The target is thioredoxin H-type 5 from Andropogoneae.

Target sequence: MSLTTQVFGPPGYRRWWIYYIVNDTDQLSKALNRHDHLVVFMFSAEWNEPCKAMKKPFRDMARARKMQAVFCLVDIDKLKDAVAQQFQVEALPTFVLYKNGIQKERVVGAKVDDLRAAIDRNI

Starting nanobody, numbered sequentially along the chain: QVQLVESGGGVVQPGRSLRLSCAASGFTFKNYEMGWYRQAPGKQRELVASIIEVVDFTNYADSVKGRFTISRDNSKNTMYLQMNSLKPEDTAVYYCAKFVARGNRPSAYWGQGTQVTVSS

Predicted structure:
């Protein structure tokens, strides 16, 4: 797998809370093929303030659910426009949940409680 | 106005092949995830295959893996399902689907369906 593992956390947390940075279509496809897990895509841009505000909640959710779900941060500025269009990403951030290659839910906007609930419905 | 028109269904013997087509109009075909679903009598509509071609991703139900192949031709606004080694359990109405987002909920536009009957 070509996904890059990122390690984040407060002091004392070194190896166990991970989300993936997804910067190209090959990485997107590999994430979609994680059929035995819920896959949570965060479509984002580095300049977007609501996306910045969601990064910590997203990381915290990823850490708490690393055995049940794969969390992927997707930078739309590194992808062709056709990709954002085919995923129907029209606002940032947009979260898209896949399981077994099937889109289960979407959350549009920086809505922490809605995202947490959507994830917990689909684990 | 979105239109999805399925064709290519029919009655065939087990072990034979069929190719379904879905002619699409009324939207920018290449911009959307597409799929094939089927519904057998007394059962829920189920995914058969889907394609997100911009990332080279295809997905198949376990029951059809290795036998069915989804493809699309964006120059003809047409999606295909090649169905090989057909079995009686493949008997169903097959639907073309255009995936859409309606707010926070995934949804689909559906064609009217084409009947596939596999009988000995």
């Amino acid at each position: 797998m070509s996904l890059t593992t990122q390690v984040f956390g407060p002091p004392g947390y070194r190896r166990w809370w991970i989300y993936y940075i997804v910067n190209d279509t090959d990485q997107l496809s590999k994430a979609l093929n994680r059929h035995d897990h819920l896959v949570v895509f965060m479509f984002s841009a580095e300049w977007n303030e609501p996306c910045k505000a969601m990064k910590k909640p997203f990381r915290d959710m990823a850490r708490a659910r690393k055995m049940q779900a794969v969390f992927c941060l997707v930078d739309i500025d590194k992808l062709k426009d056709a990709v954002a269009q085919q995923f129907q990403v029209e606002a940032l951030p947009t979260f898209v949940l896949y399981k077994n290659g099937i889109q289960k839910e979407r959350v549009v906007g920086a809505k922490v409680d809605d995202l947490r609930a959507a994830i917990d419905r689909n684990i | 106005q979105v239109q999805l028109v399925e064709s290519g269904g029919g009655v065939v013997q087990p072990g034979r092949s069929l190719r379904l087509s879905c002619a699409a109009s009324g939207f920018t075909f290449k911009n959307y995830e597409m799929g094939w679903y089927r519904q057998a009598p007394g059962k829920q509509r189920e995914l058969v295959a889907s394609i997100i071609e911009v990332v080279d991703f295809t997905n198949y139900a376990d029951s059809v893996k290795g036998r069915f192949t989804i493809s699309r031709d964006n120059s003809k606004n047409t999606m295909y399902l090649q169905m090989n080694s057909l079995k009686p359990e493949d008997t169903a109405v097959y639907y073309c689907a255009k995936f859409v987002a309606r707010g926070n909920r995934p949804s689909a536009y559906w064609g009217q369906g084409t009947q596939v009957t596999v009988s000995s």

All structures here are modeled, so every effect on binding is a prediction rather than a measurement.

## Mutant 1: S50D+G103N

Per the model, binding after S50D+G103N moves sharply downward from the starting design. Binder S50 only grazes target G101, and binder G103 grazes target R106 and V108. The mutant has no reliable pose. A partly buried charge or the loss of glycine's flexibility could be responsible, but the pair does not separate them.

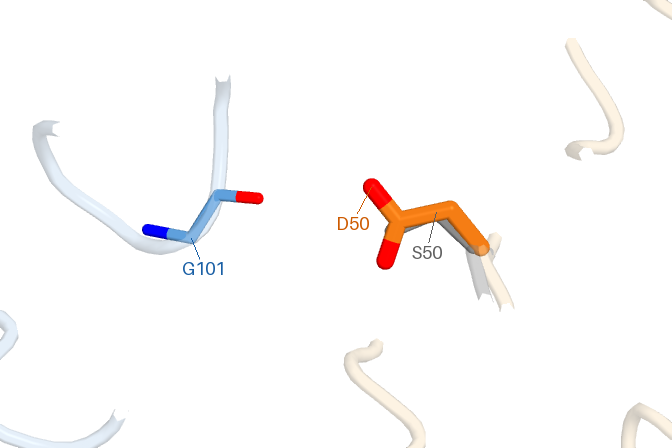
S50D overlaid on the earlier pose near target G101, with the old side chain gray, the new one orange and the target blue. Here and below, any dashes link polar atoms that lie close in one sampled model; the description keeps to bonds found in a majority of the models.

## Mutant 2: Y32E

Here Y32E greatly lowers predicted binding. In CDR1, binder Y32 rests against target Q88, and with glutamate the model cannot settle on a complex. A short, charged side chain is probably a poor substitute for the broad ring.

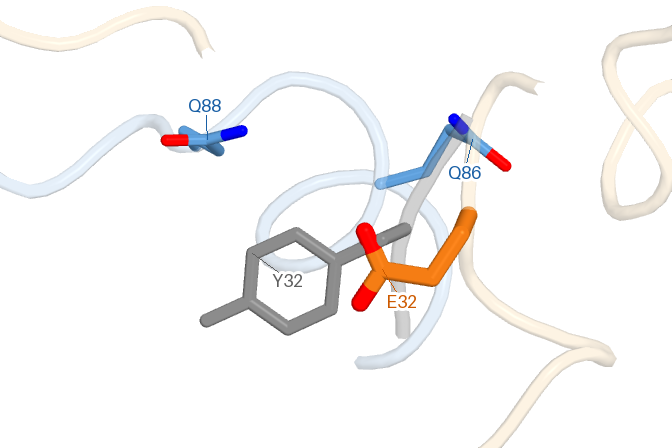
Y32E beside target Q86 and Q88.

## Mutant 3: F57M

Judged against the starting design, F57M confers much weaker predicted binding. Binder F57, in CDR2, lies against target L32, N33 and G101, while the mutant's placement is uncertain. Methionine is also hydrophobic, which suggests that the ring's flat, rigid shape matters.

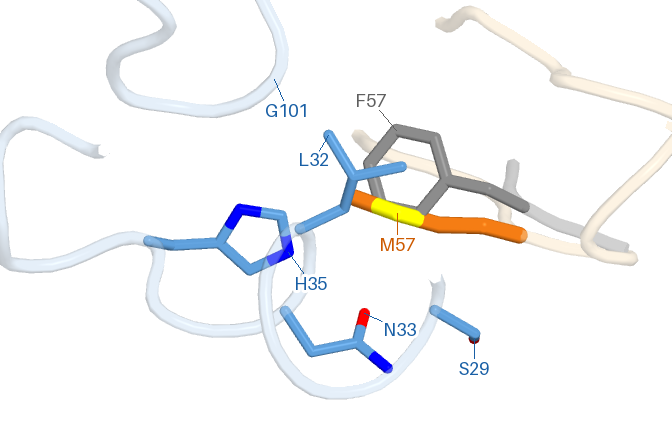
F57M among target S29, L32, N33, H35 and G101.

## Mutant 4: E53S+V54L

The E53S+V54L change is about neutral for predicted binding. Serine gives up the hydrogen bonds from binder E53 to target Q86. Leucine keeps valine's contacts with target V83 and Q86 and also reaches A82. Gains and losses may cancel, and the starting design stays.

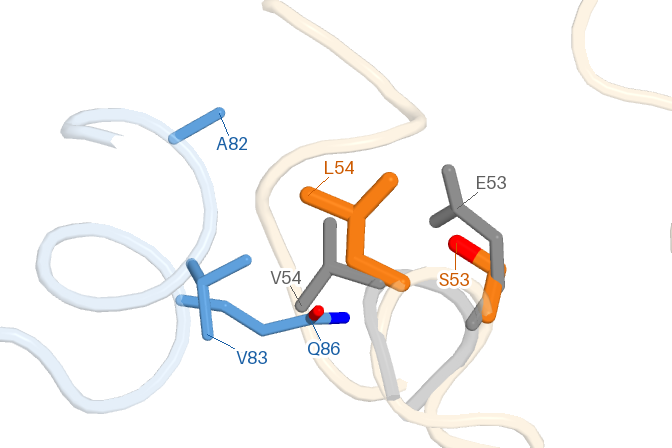
E53S and V54L with target A82, V83 and Q86.

## Mutant 5: N31V+N59S

Modeled binding after N31V+N59S falls far below that of the starting design. Binder N31 touches target Q85, while binder N59 meets target G101 and hydrogen-bonds to the backbone of N100. No dependable pose emerges. Serine may be too short for that bond, though valine could share the blame.

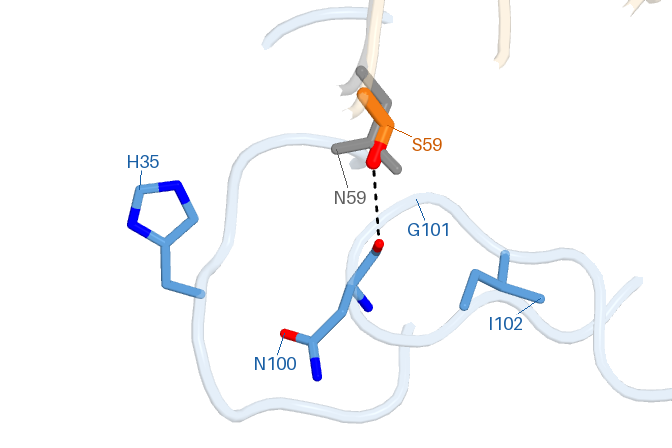
N59S near target H35, N100, G101 and I102.

## Mutant 6: N31R+F99L

Here N31R+F99L raises predicted binding. Binder position 31 still lies against target Q85, and binder position 99, in CDR3, keeps its backbone hydrogen bond to target Q88. These unchanged contacts do not explain the gain. Both replacements carry forward in the best design so far.

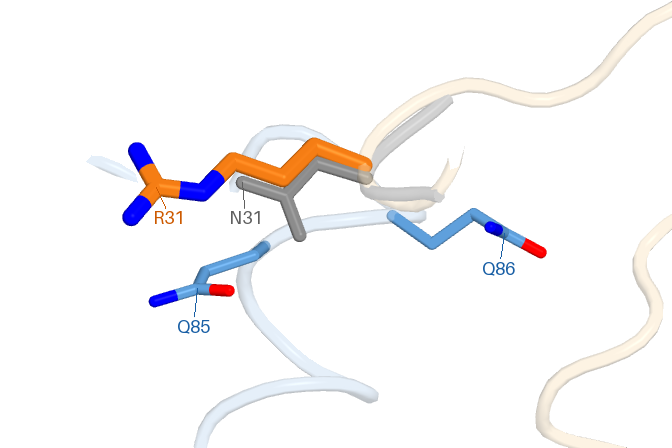
N31R beside target Q85 and Q86.

## Mutant 7: F29L+R31N

Judged against the best design so far, F29L+R31N confers no real change in predicted binding and is not kept. Neither residue at binder position 29 steadily contacts the target, and asparagine meets target Q85 as arginine does. This hints that arginine is dispensable, although F29L clouds the comparison.

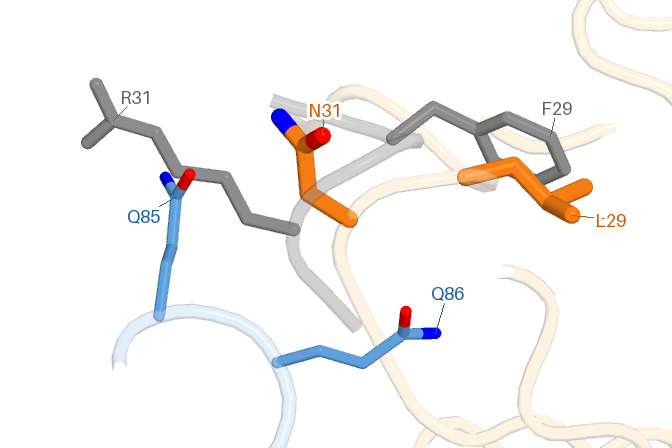
F29L and R31N, with target Q85 and Q86.

## Mutant 8: F57N+A101S

The F57N+A101S change badly hurts predicted binding. It removes the ring that covers target L32, N33 and G101, and adds a hydroxyl where binder A101 fits against target Q88 and R106. The new contacts cannot be placed reliably. Losing the ring is a plausible cause given F57M, but serine's share is unknown.

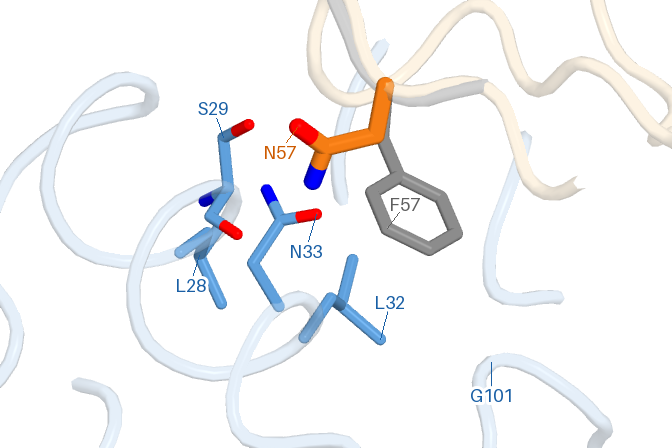
F57N overlaid on the earlier pose near target L28, S29, L32, N33 and G101.

## Mutant 9: K30S

Per the model, binding after K30S moves neither up nor down appreciably, and lysine stays. Binder positions 30 and 53 lose backbone hydrogen bonds to target Q86, while binder Y32 gains one. Target Q86 seems able to trade partners at little cost.

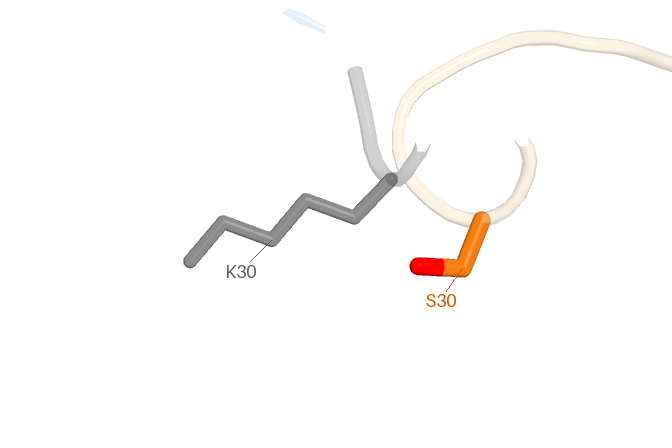
K30S, with no target residue close enough to draw.

## Mutant 10: S50T+I52L

Here S50T+I52L lowers predicted binding steeply. Binder I52 nestles against target Q86, F87 and Y98, and binder S50 skims target G101. Although both replacements are conservative, the mutant finds no convincing pose. The site may need isoleucine's particular branching, or lack room for threonine's extra methyl group.

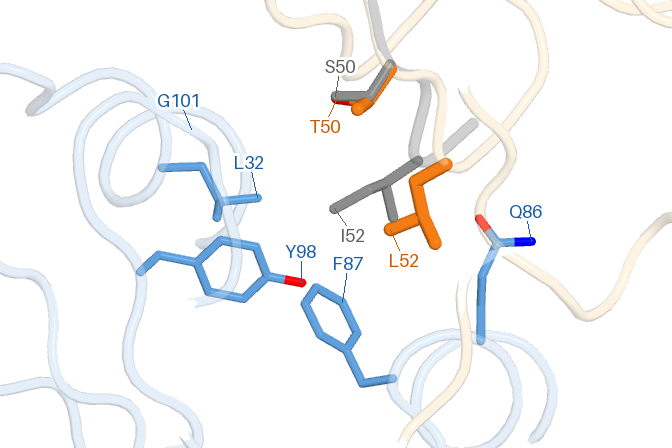
S50T and I52L overlaid on the earlier pose near target L32, Q86, F87, Y98 and G101.

## Mutant 11: R31T+I52L

Compared with the best design so far, R31T+I52L confers greatly diminished predicted binding. Binder R31 touches target Q85 beforehand, and again the mutant's position is unresolved. I52L is common to this loss and the previous one, pointing to side-chain shape beside target F87 and Y98, though it is never tested alone.

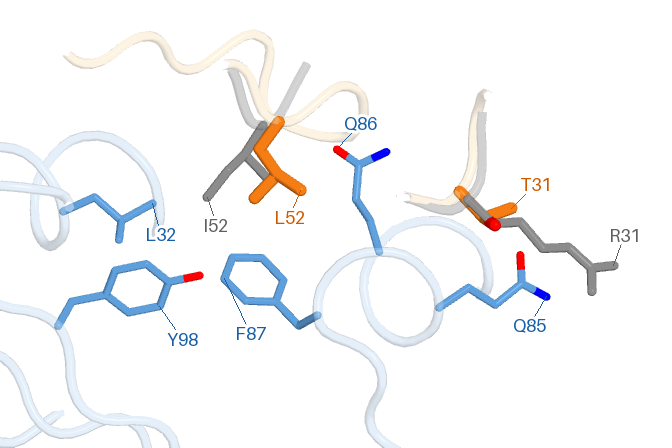
R31T and I52L overlaid on the earlier pose near target Q85, Q86, F87 and Y98.

## Mutant 12: F29L+P106I

The F29L+P106I change helps predicted binding. Binder P106 lies along a target strand at Q103, K104 and E105, whereas isoleucine meets Q103, E105 and R106. Binder E33 and L99 gain contacts with target Q103, though binder N104 loses a backbone hydrogen bond to target R106.

Binder position 29 still makes no steady contact, so a better fit along the strand is the likelier explanation, but neither replacement is isolated. Both carry forward.

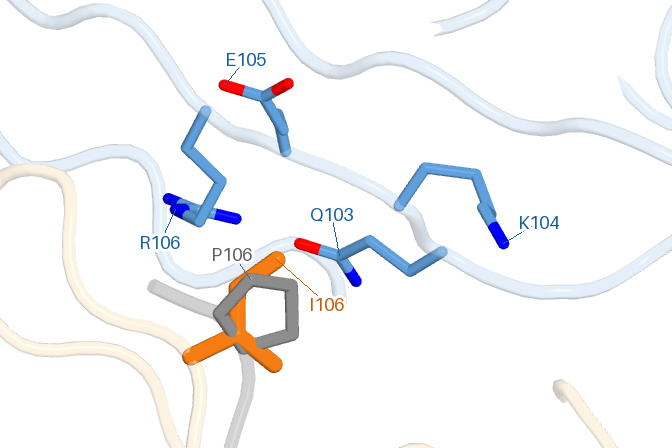
P106I along target Q103, K104, E105 and R106.

## Mutant 13: Y32L+D56I

Relative to the best design so far, modeled binding after Y32L+D56I moves downward. Leucine preserves the backbone hydrogen bond to target Q86 but loses tyrosine's contact with target Q88. Binder position 56 only brushes target S29 either way. As with Y32E, the missing ring is a plausible cause.

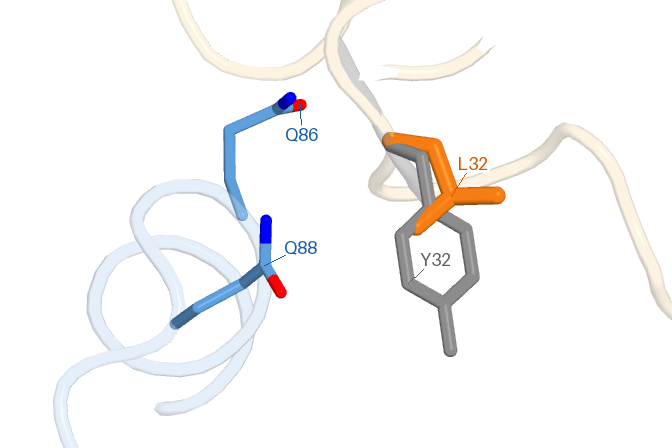
Y32L beside target Q86 and Q88.

## Mutant 14: Y32L+I106R

Here Y32L+I106R greatly lowers predicted binding. Binder position 32 loses both its hydrogen bond to target Q86 and its contact with Q88. The new arginine hydrogen-bonds to the target backbone at Q103 and K104, but binder E33 loses its bond to Q103. The arginine also lies against target R106, where like charges may add to the cost of Y32L.

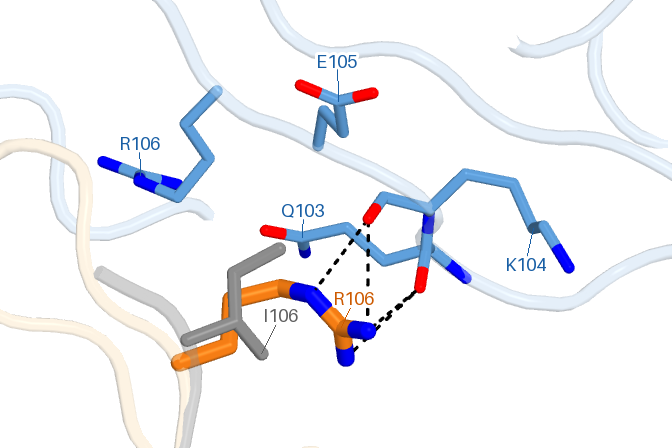
Binder I106R along target Q103, K104, E105 and R106.

## Mutant 15: R31S+N104S

Judged against the best design so far, R31S+N104S confers essentially unchanged predicted binding and is set aside. Binder position 31 stays at the fringe of target Q85 and Q86. Binder S104 keeps the hydrogen bond to the backbone of target V108 and swaps packing against target R106 for a bond to its backbone, apparently an even trade.

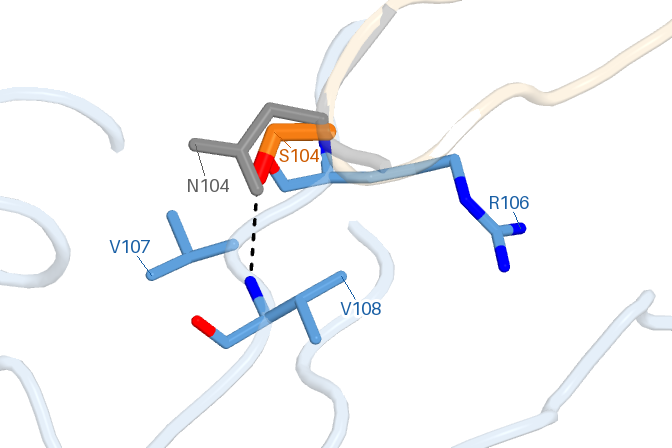
N104S near target R106, V107 and V108.

## Mutant 16: E53A

The E53A change helps predicted binding and carries forward. By this stage binder E53 hardly engages target Q86. Alanine regains a backbone hydrogen bond to it, while binder K30 loses one. Trimming a little-used charged side chain may let the loop settle. Small size alone may not suffice, since serine, paired with V54L in an earlier design, gives neither that bond nor a gain.

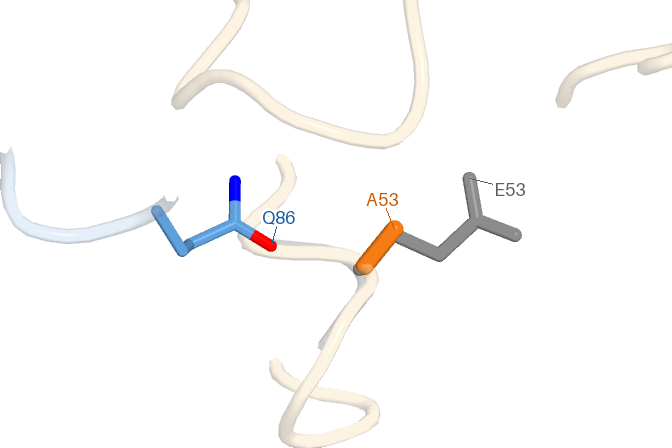
E53A beside target Q86.

## Mutant 17: E33R+L99M

Per the model, binding after E33R+L99M drops below that of the best design so far. Binder E33 hydrogen-bonds to target Y98 and Q103. Arginine bonds instead to target Q88 and the Q86 backbone, and brings its positive charge close to target R106. Methionine loses leucine's backbone bond to target Q88 and its contact with Q103. Both repulsion and lost contacts could contribute.

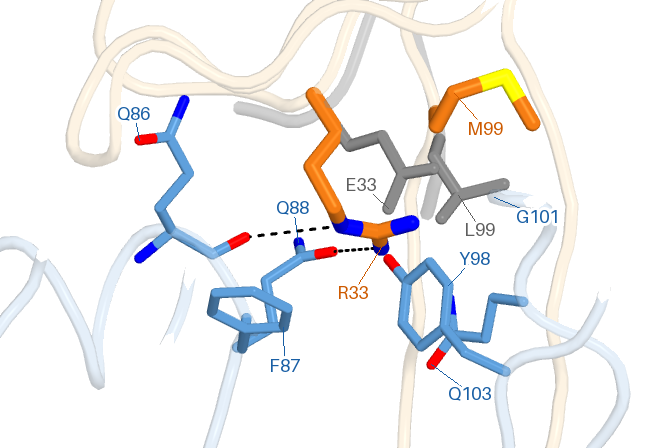
E33R and L99M among target Q86, F87, Q88, Y98 and Q103.

## Mutant 18: R31S+V54L

Here R31S+V54L keeps predicted binding roughly steady and is not retained. Serine gains a backbone hydrogen bond to target Q86, and leucine covers target A82, V83 and Q86 as valine does. Both positions appear tolerant of these residues, consistent with mutants 4 and 15.

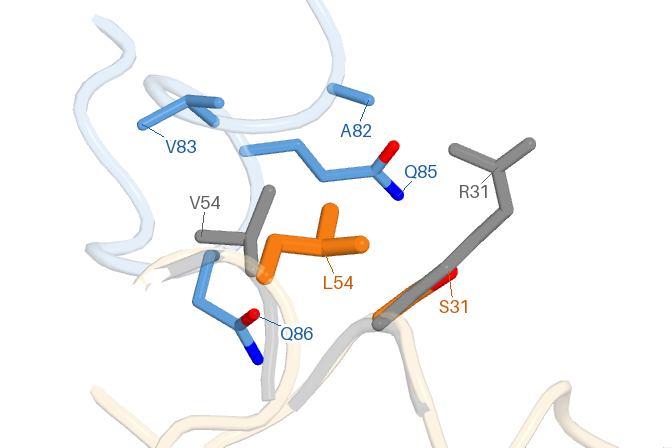
R31S and V54L with target A82, V83, Q85 and Q86.

## What the predictions favor

The best design overall is mutant 16, which carries F29L+N31R+E53A+F99L+P106I. It has a confidently modeled interface and is predicted to bind far better than the start.

Final sequence: QVQLVESGGGVVQPGRSLRLSCAASGFTLKRYEMGWYRQAPGKQRELVASIIAVVDFTNYADSVKGRFTISRDNSKNTMYLQMNSLKPEDTAVYYCAKLVARGNRISAYWGQGTQVTVSS

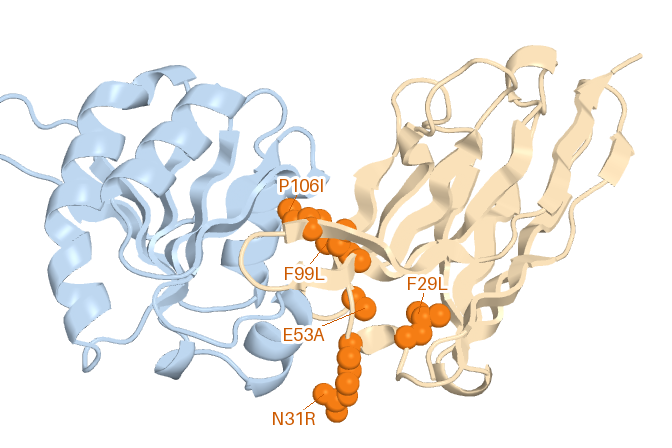
The final complex, with the target pale blue, the binder pale orange and side chains that differ from the start as orange spheres.

The predictions favor a shaped, largely hydrophobic CDR2. Binder I52 meets target F87 and Y98, binder V55 meets target T25 and L28, and the ring of binder F57 covers target L32, N33 and G101. Alanine is preferred at binder position 53, and valine or leucine suits 54, with both backbones hydrogen-bonding to target Q86.

Around this patch, the favored binder keeps aromatic Y32 against target Q88, acidic E33 bonded to target Y98 and Q103, and polar N59 bonded to the backbone of target N100. Framework L47 rests on target I102. In CDR3, aliphatic L99, A101 and I106 span target Q88 and the Q103 to R106 strand, while asparagine or serine at binder position 104 reaches the backbone of target V108. Binder positions 30 and 31 accept some polar substitutions.

The predictions argue against removing the ring at binder position 32 or 57. With less certainty, because the evidence comes from pairs, they also disfavor leucine at 52, larger side chains at 50, a shorter one at 59, and arginine at 33 or 106, where it approaches the positive charge of target R106.